# Editing a minibinder against a Thripinae NADAR domain protein

The surface covered by this 64-residue minibinder lay on a NADAR domain-containing protein from Thripinae. It combined several loops with a helical stretch, and displayed aromatic side chains among serines and charged residues.

Target sequence: MAVVVNPPPAKIDHFRGDYAFLSNFTYSPIHRDGLEYPTVEHAFQAAKCLDMAGKQSILADSSPSAAKRLGRRVQLRPDWESVKVDIMLDILRLKFAPATDFAVQLVATGEAQLIEGNTWHDNYWGSCMCAKHRSRPGANVLGKLLTQVRKELMVSESVI

Starting binder sequence: DDDDDDEELRDLIEELKHHLDAMEAQYRRNGGGGSSSAQQAANLARFIEIVRRIIAVLRRIAAR

Predicted starting complex, target first:
Amino acid sequence: MAVVVNPPPAKIDHFRGDYAFLSNFTYSPIHRDGLEYPTVEHAFQAAKCLDMAGKQSILADSSPSAAKRLGRRVQLRPDWESVKVDIMLDILRLKFAPATDFAVQLVATGEAQLIEGNTWHDNYWGSCMCAKHRSRPGANVLGKLLTQVRKELMVSESVI
Amino acid sequence: DDDDDDEELRDLIEELKHHLDAMEAQYRRNGGGGSSSAQQAANLARFIEIVRRIIAVLRRIAAR
């Protein structure tokens, strides 16, 4: 996609349209573990498995929805809860590696607040925007990790 | 169960929206006209597959 140079809004809270590239469901080939995953979601769900067969089972379907459902059935690595945020960060660093089109798009969001907004009550990875939850923002861990990766890219570019 | 079907439907709807976003971005990039027929066909195929899966979930919900 050609980069459209418009000033970013103060807040991006829907990872859709011009900002769909921020979504874990958007096609974004990621090479990790000697495999190529079509989306962040695939890579994240595969990381639940320590063995290659488990990882490959996630790749059986190119749909990120299917990857998410398949990931609920895997034999979960025993340390998953302690490593899952670091794993997501690692995967995002691969997706937004320096000099990629994804990295250019992420840097173009400038200082915009990045929030994975939703209406299905996910207040850990994102922030639910429903009337019940709007006054109590979620943890927005994905948005925070994306903000961290954006900052890392900006620091790297300023050294050059 | 019912919670599994609801979650699956929600995820499929979000995925459909992302395929729509990709198709719209491709349309804008090409000036509202012709695009690579291979890429256009691939985007359409992904969209159609997700619609089929949504219909399958809705049929399970309706059969309850």
């Amino acid at each position: 996609m050609a980069v459209v140079v418009n000033p970013p809004p103060a807040k991006i809270d829907h990872f859709r349209g011009d900002y769909a590239f921020l979504s874990n469901f958007t096609y974004s080939p990621i090479h990790r573990d000697g495999l190529e995953y079509p989306t962040v979601e695939h890579a994240f769900q595969a990381a639940k498995c320590l063995d290659m067969a488990g990882k490959q089972s996630i790749l059986a379907d190119s749909s990120p929805s299917a990857a998410k459902r398949l990931g609920r059935r895997v034999q979960l690595r025993p340390d998953w809860e302690s490593v899952k945020v670091d794993i997501m960060l690692d995967i995002l660093r691969l997706k937004f590696a320096p000099a990629t089109d994804f990295a250019v798009q992420l840097v173009a969001t400038g200082e915009a607040q990045l929030i994975e907004g939703n209406t299905w009550h996910d207040n850990y990875w994102g922030s639910c925007m429903c009337a019940k939850h709007r006054s109590r923002p979620g943890a927005n861990v994905l948005g925070k990790l994306l903000t961290q990766v954006r900052k890392e890219l900006m620091v790297s570019e300023s050294v050059i | 169960d019912d919670d599994d079907d609801d979650e699956e439907l929600r995820d499929l709807i979000e995925e459909l929206k992302h395929h729509l976003d990709a198709m719209e971005a491709q349309y804008r990039r090409n000036g509202g006209g012709g695009s690579s027929s291979a890429q256009q066909a691939a985007n359409l195929a992904r969209f159609i597959e997700i619609v089929r899966r949504i219909i399958a979930v809705l049929r399970r919900i309706a059969a309850r």

The binder's first helix made nearly all the initial contacts. Its acidic beginning faced the target's Lys68, Arg69 and Arg72, its middle passed over Phe25 and Trp120, and its later turns met the loop carrying Arg16. All structures and binding changes here came from a prediction model, and none was measured.

Every edit was made in the binder, and each trial was compared with the template, meaning the best design up to that point.

## Trial 1

Changing Asp11 to Tyr made predicted binding far weaker. The aspartate had rested against the target's Ser65 and Lys68, forming a salt bridge with the lysine. The variant could not be placed reliably, probably because tyrosine removed the charge and added a ring in a confined spot.

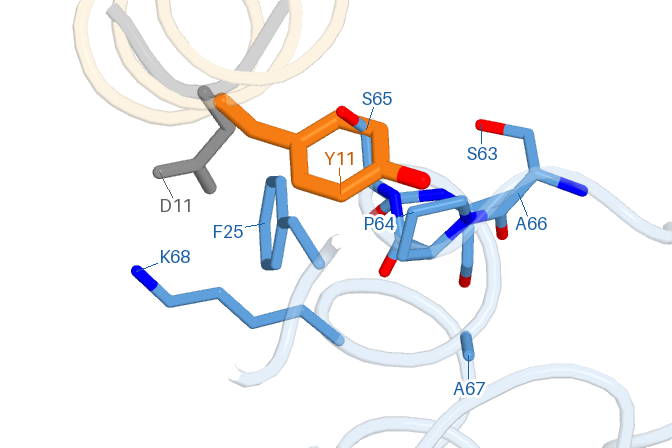
Asp11 to Tyr, laid onto the template's pose near target Ser65 and Lys68, with the old side chain gray, the new one orange and target residues blue. Dashes in these pictures mark polar contacts in a single prediction; some don't hold up in repeat predictions, and the text doesn't count them.

## Trial 2

With Asp11 to Glu and Arg29 to Gln, computed binding fell sharply, and the binder's position became uncertain. Arg29 had made no lasting target contact, so suspicion fell on position 11, where glutamate kept the charge but lengthened its reach. The pairing left that unproven.

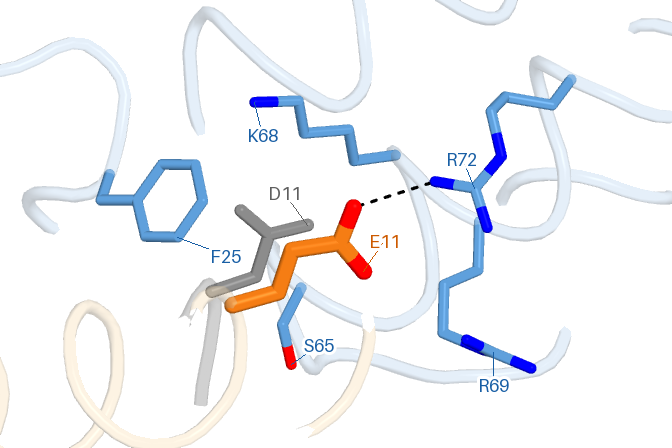
Asp11 to Glu, with target Phe25, Ser65 and Lys68.

## Trial 3

Glu7 to Asp together with Ala25 to Ile left predicted binding about the same. The shorter acid still paired with the target's Arg72, and the isoleucine only grazed target Gly17. A backbone hydrogen bond between binder Asp11 and target Ser65 disappeared. Neither edit was kept.

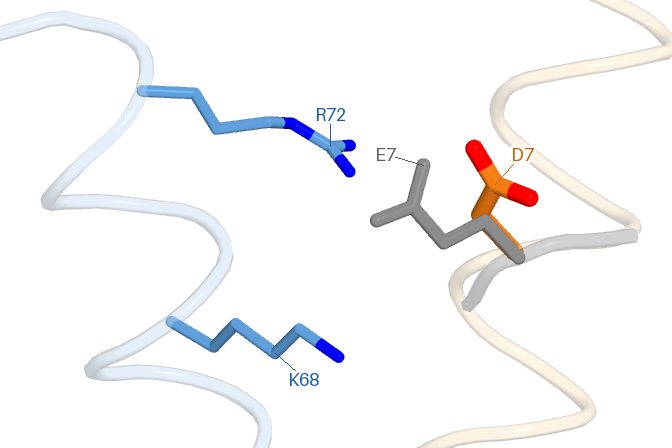
Glu7 to Asp, with target Lys68 and Arg72.

## Trial 4

Glu14 to Arg was predicted to improve binding. Glutamate had touched only the target's Trp120; arginine kept that contact, lay against Phe25 and formed a salt bridge with Glu116. Its long, positively tipped chain seemed suited to aromatic rings with an acid beside them. This variant became the template.

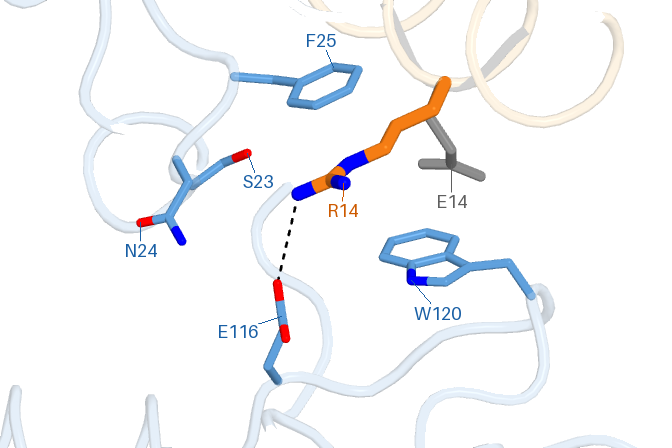
Glu14 to Arg, with target Phe25, Glu116 and Trp120.

## Trial 5

Combining Glu7 to Tyr with Glu8 to Pro sent computed binding steeply down. In the template, Glu7 had paired with the target's Lys68 and Arg72, and Glu8 with Arg69. No dependable arrangement emerged for the variant. Losing both acids could explain this, as could proline's disruption of the helix.

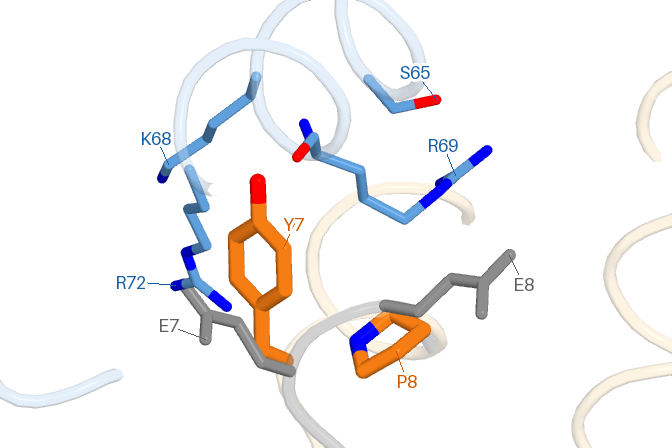
Glu7 to Tyr and Glu8 to Pro, with target Lys68, Arg69 and Arg72.

## Trial 6

Predicted binding was much weaker after Glu15 to Phe. The glutamate had nestled against the target's Phe25, Ser63 and Pro64, hydrogen bonding to both Ser63 and Ser65, including the latter's backbone. A phenyl ring cannot replace those bonds, which likely explains why the model found no convincing placement.

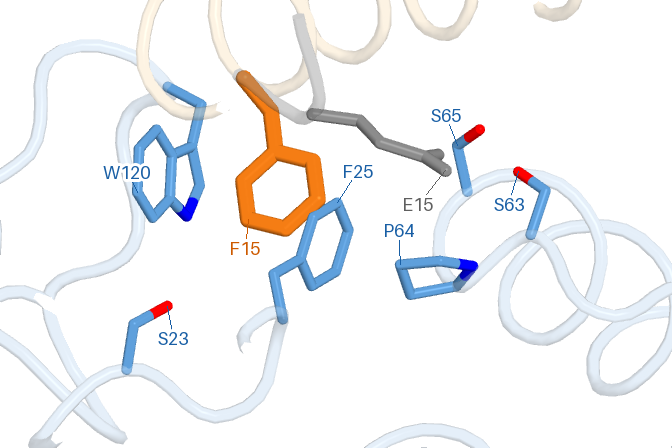
Glu15 to Phe, laid onto the template's pose near target Phe25, Ser63, Pro64 and Ser65.

## Trial 7

Arg14 to Leu, made alongside Arg53 to Phe, was predicted to impair binding severely. Arg14 had formed a salt bridge with the target's Glu116, and Arg53, on the second helix, another with Asp61. Neither replacement could form one, and the docking became unreliable. The cost could not be divided between the edits.

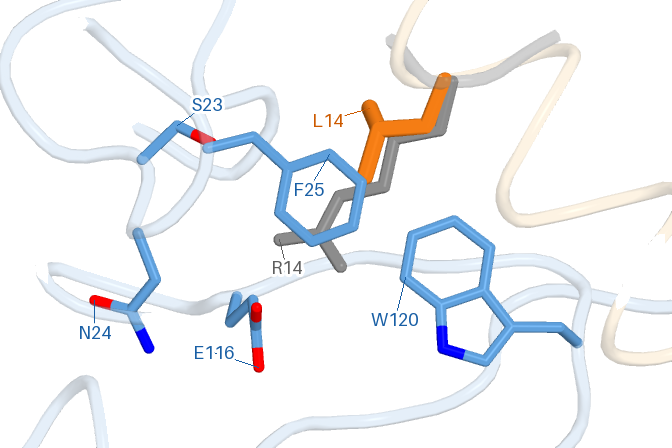
Arg14 to Leu, with target Phe25, Glu116 and Trp120.

## Trial 8

Arg14 to Val, on its own, lowered computed binding. Valine still touched the target's Phe25 and Trp120 but could not pair with Glu116. Contacts shifted elsewhere too, including loss of the salt bridge from binder Arg28 to target Asp18. Nonpolar contact alone apparently did not match what arginine offered.

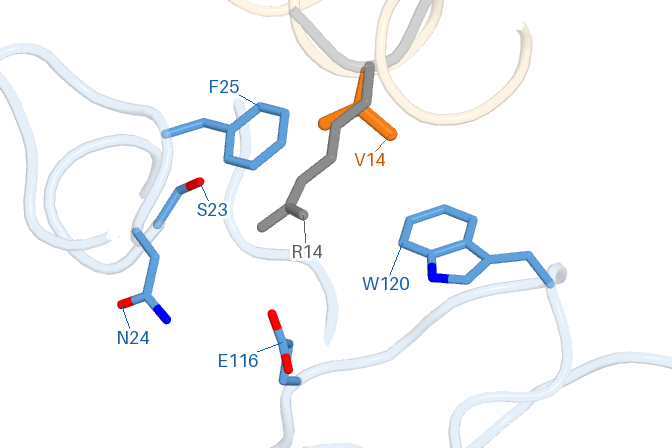
Arg14 to Val, with target Phe25, Glu116 and Trp120.

## Trial 9

When Asp21 was changed to Thr, predicted binding became far weaker. The aspartate had sat against the target's Arg16 and Ala20, pairing with the arginine and accepting a hydrogen bond from the backbone of Gly17. Neutral, branched threonine probably could not reproduce that grip, and the complex was left poorly defined.

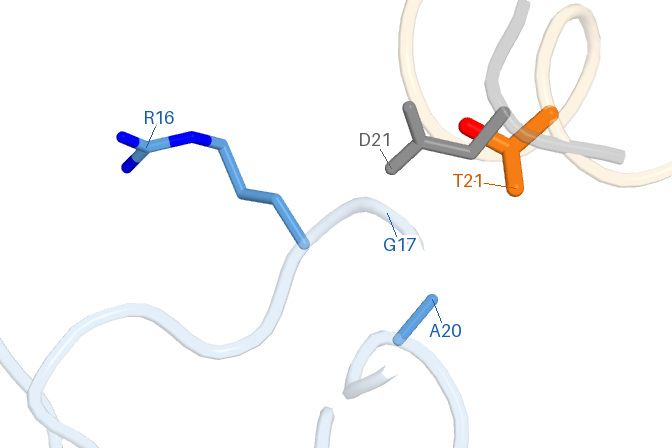
Asp21 to Thr, with target Arg16, Gly17 and Ala20.

## Trial 10

Asp11 to Trp caused a large drop in computed binding, with no trustworthy placement. As with tyrosine, a bulky ring replaced the small acid that had paired with the target's Lys68 beside Ser65. All three replacements tried here were larger than aspartate, suggesting that size mattered as well as charge.

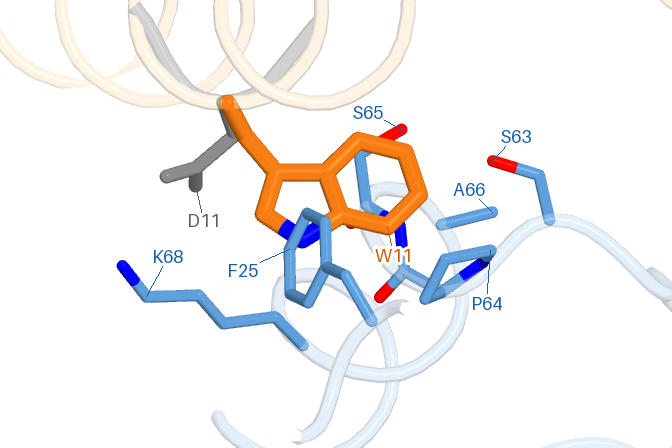
Asp11 to Trp, laid onto the template's pose near target Phe25, Ser65 and Lys68.

## Trial 11

Arg10 to Tyr and Lys17 to Leu together made predicted binding far stronger. Tyrosine took over the contact with the target's Trp120, setting one aromatic ring against another. Leucine stayed against target Arg16 without the like charge that lysine had brought. Binder Asp11 and His18 also gained contacts with target Phe25 and Ser23, respectively. Better packing, less repulsion or both may have contributed, and the two edits entered the template together.

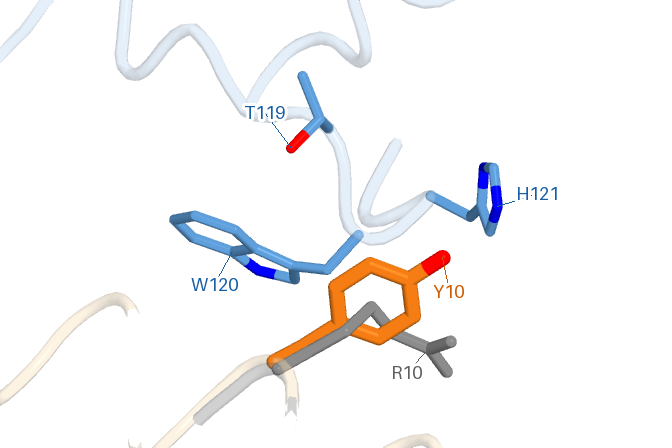
Arg10 to Tyr, with target Thr119, Trp120 and His121.

## Trial 12

Computed binding was essentially unchanged by Asp4 to Glu. The longer acid kept a salt bridge with the target's Arg72 and added one with Arg73, while a backbone hydrogen bond to Arg69 was lost. These exchanges near the end of the helix may have balanced out, and Asp4 stayed.

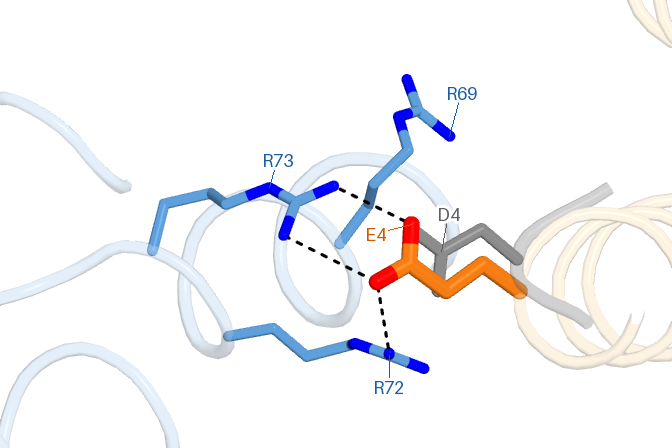
Asp4 to Glu, with target Arg69, Arg72 and Arg73.

## Trial 13

With His18 to Asn, computed binding went up. Histidine had touched the target's Ser23 and Phe25 and hydrogen bonded to the serine. Asparagine kept Phe25 but turned to Thr26 for both contact and a hydrogen bond. The compact amide seemed to fit this loop better, even though binder Arg14 now lay near the like charge of target Lys68. The edit was carried forward.

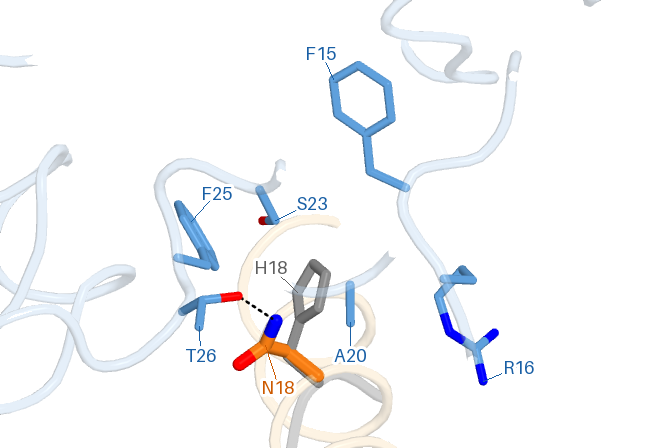
His18 to Asn, with target Ser23, Phe25 and Thr26.

## Trial 14

The pair Ala22 to Gln and Arg28 to Lys made no clear difference to predicted binding. Glutamine merely brushed the target's Thr26 and Tyr27, while lysine preserved the salt bridge with Asp18. Either base appeared adequate at position 28, and the template remained as it was.

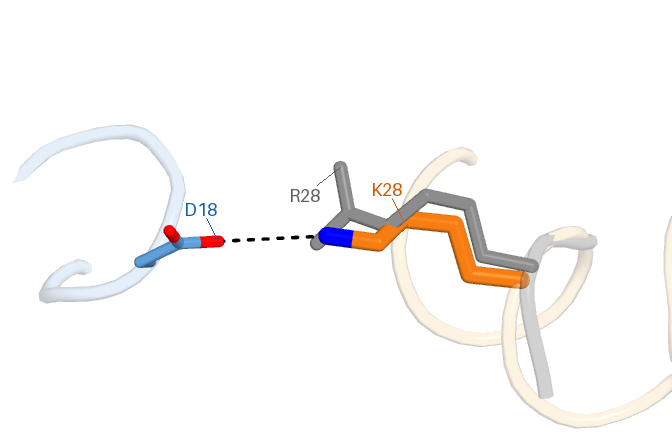
Arg28 to Lys, with target Asp18.

## Trial 15

Glu15 to Lys with Arg28 to Leu was predicted to impair binding greatly, leaving the binder's location in doubt. Lysine could not accept the hydrogen bonds that glutamate had made with the target's Ser63 and Ser65, and leucine could not pair with Asp18. Trial 6 suggested that losing Glu15 might suffice, although the second edit could have added to the cost.

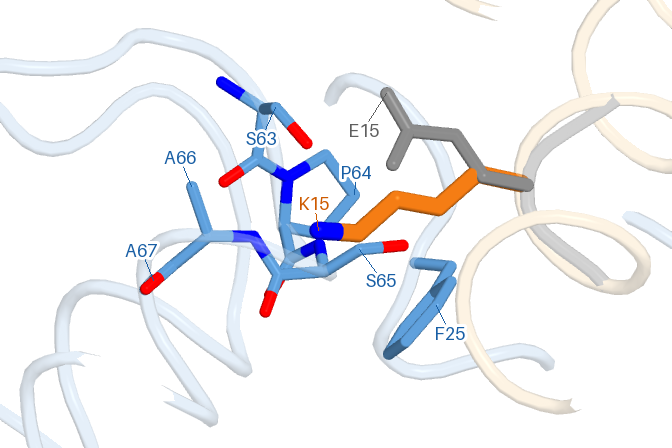
Glu15 to Lys, laid onto the template's pose near target Ser63, Pro64 and Ser65.

## Trial 16

Asn18 to Arg weakened predicted binding by a wide margin. Arginine touched the target's Arg16, Ser23 and Phe25, but gave up the hydrogen bond to Thr26 and put its positive charge near that of Arg16. Repulsion and extra length probably outweighed the new contacts.

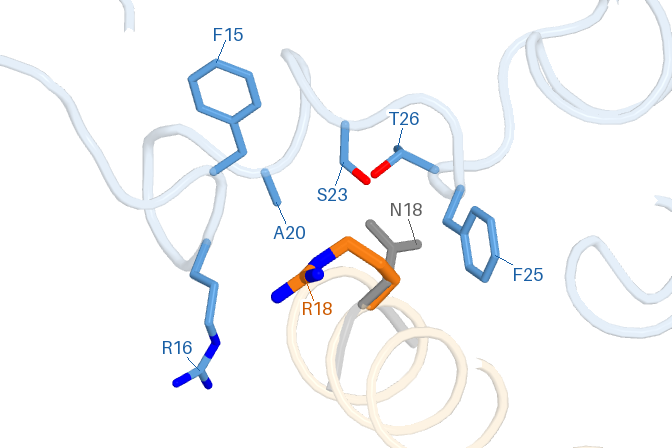
Asn18 to Arg, with target Arg16, Ser23, Phe25 and Thr26.

## Trial 17

After Gln40 to Lys, computed binding held roughly level. Neither side chain at this position on the second helix made a persistent contact with the target, so there was presumably little to gain or lose. The edit was not retained.

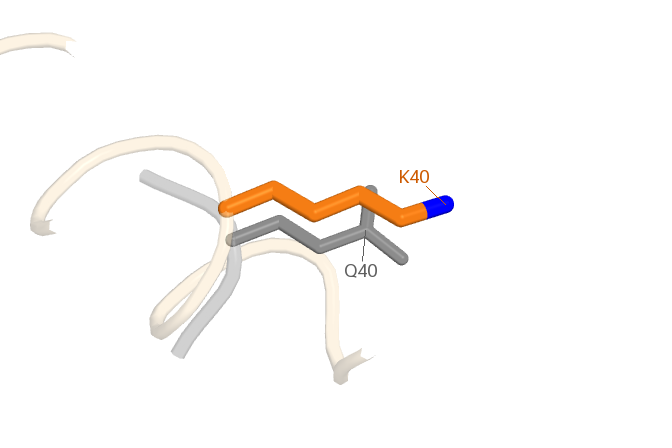
Gln40 to Lys, with no target residue near enough to be drawn.

## Trial 18

Computed binding went down with Arg14 to Trp. The indole lay against the target's Ala20, Ser23, Phe25 and Thr26 and hydrogen bonded to the backbone of Phe15, but the salt bridge with Glu116 was gone. As with valine, the result suggested that this charge pair was worth more than packing alone.

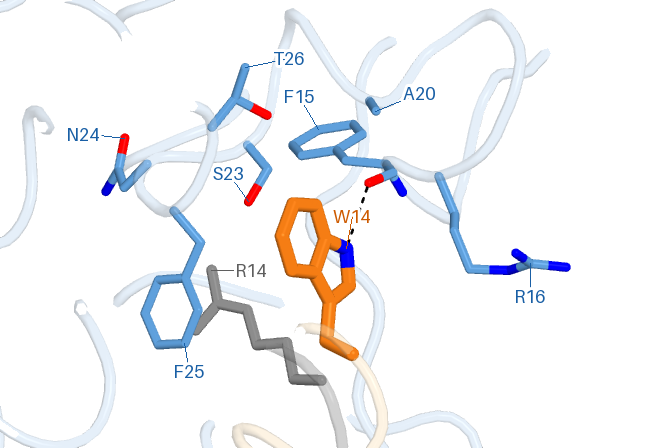
Arg14 to Trp, with target Phe15, Ala20, Ser23, Phe25 and Thr26.

## Trial 19

Asp2 to Pro had no appreciable effect on predicted binding. Neither residue engaged the target steadily, and proline is usually easy to accommodate at the very start of a helix. The template kept Asp2.

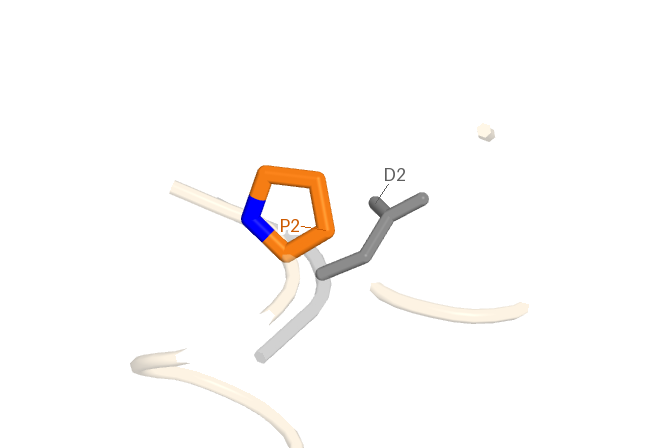
Asp2 to Pro, with no target residue near enough to be drawn.

## What this target wants from a binder

The best design came from trial 13 and carried Arg10 to Tyr, Glu14 to Arg, Lys17 to Leu and His18 to Asn. Its predicted binding was far stronger than the starting design's, and its interface was modelled with confidence.

Final binder sequence: DDDDDDEELYDLIRELLNHLDAMEAQYRRNGGGGSSSAQQAANLARFIEIVRRIIAVLRRIAAR

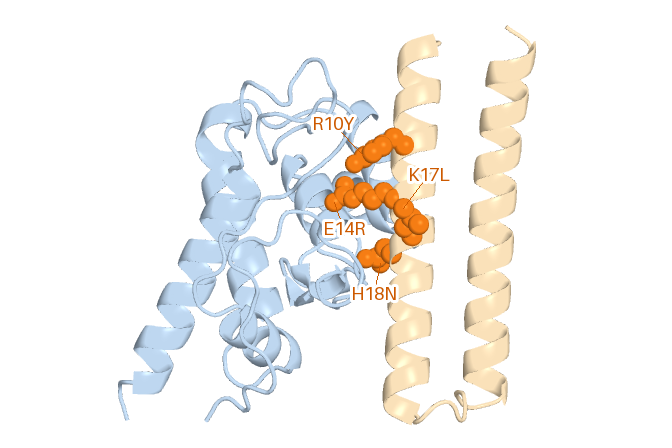
The whole final complex, with the target pale blue, the binder pale orange and side chains that differ from the start shown as orange spheres.

The predictions favored a helix anchored by three acids: Asp11 against the target's Lys68, Glu15 at Ser63 and Ser65, and Asp21 at Arg16 and Gly17. Between them, the binder did best with arginine at position 14, reaching target Phe25 and Glu116, and a compact amide at 18, bonding to target Thr26. Binder Tyr10 against target Trp120 and binder Leu17 against target Arg16 were favored as a pair.

Toward the edges, acids at binder positions 4, 7 and 8 complemented the target's basic helix, with some freedom in length at 4 and 7. Bases at binder positions 28 and 53 met target Asp18 and Asp61, though neither was tested alone.

The predictions argued against enlarging position 11, losing the acid at 15 or 21, replacing Arg14 with a nonpolar residue, and bringing positive charge close to the target's Arg16. Edits away from the interface offered no computed gain.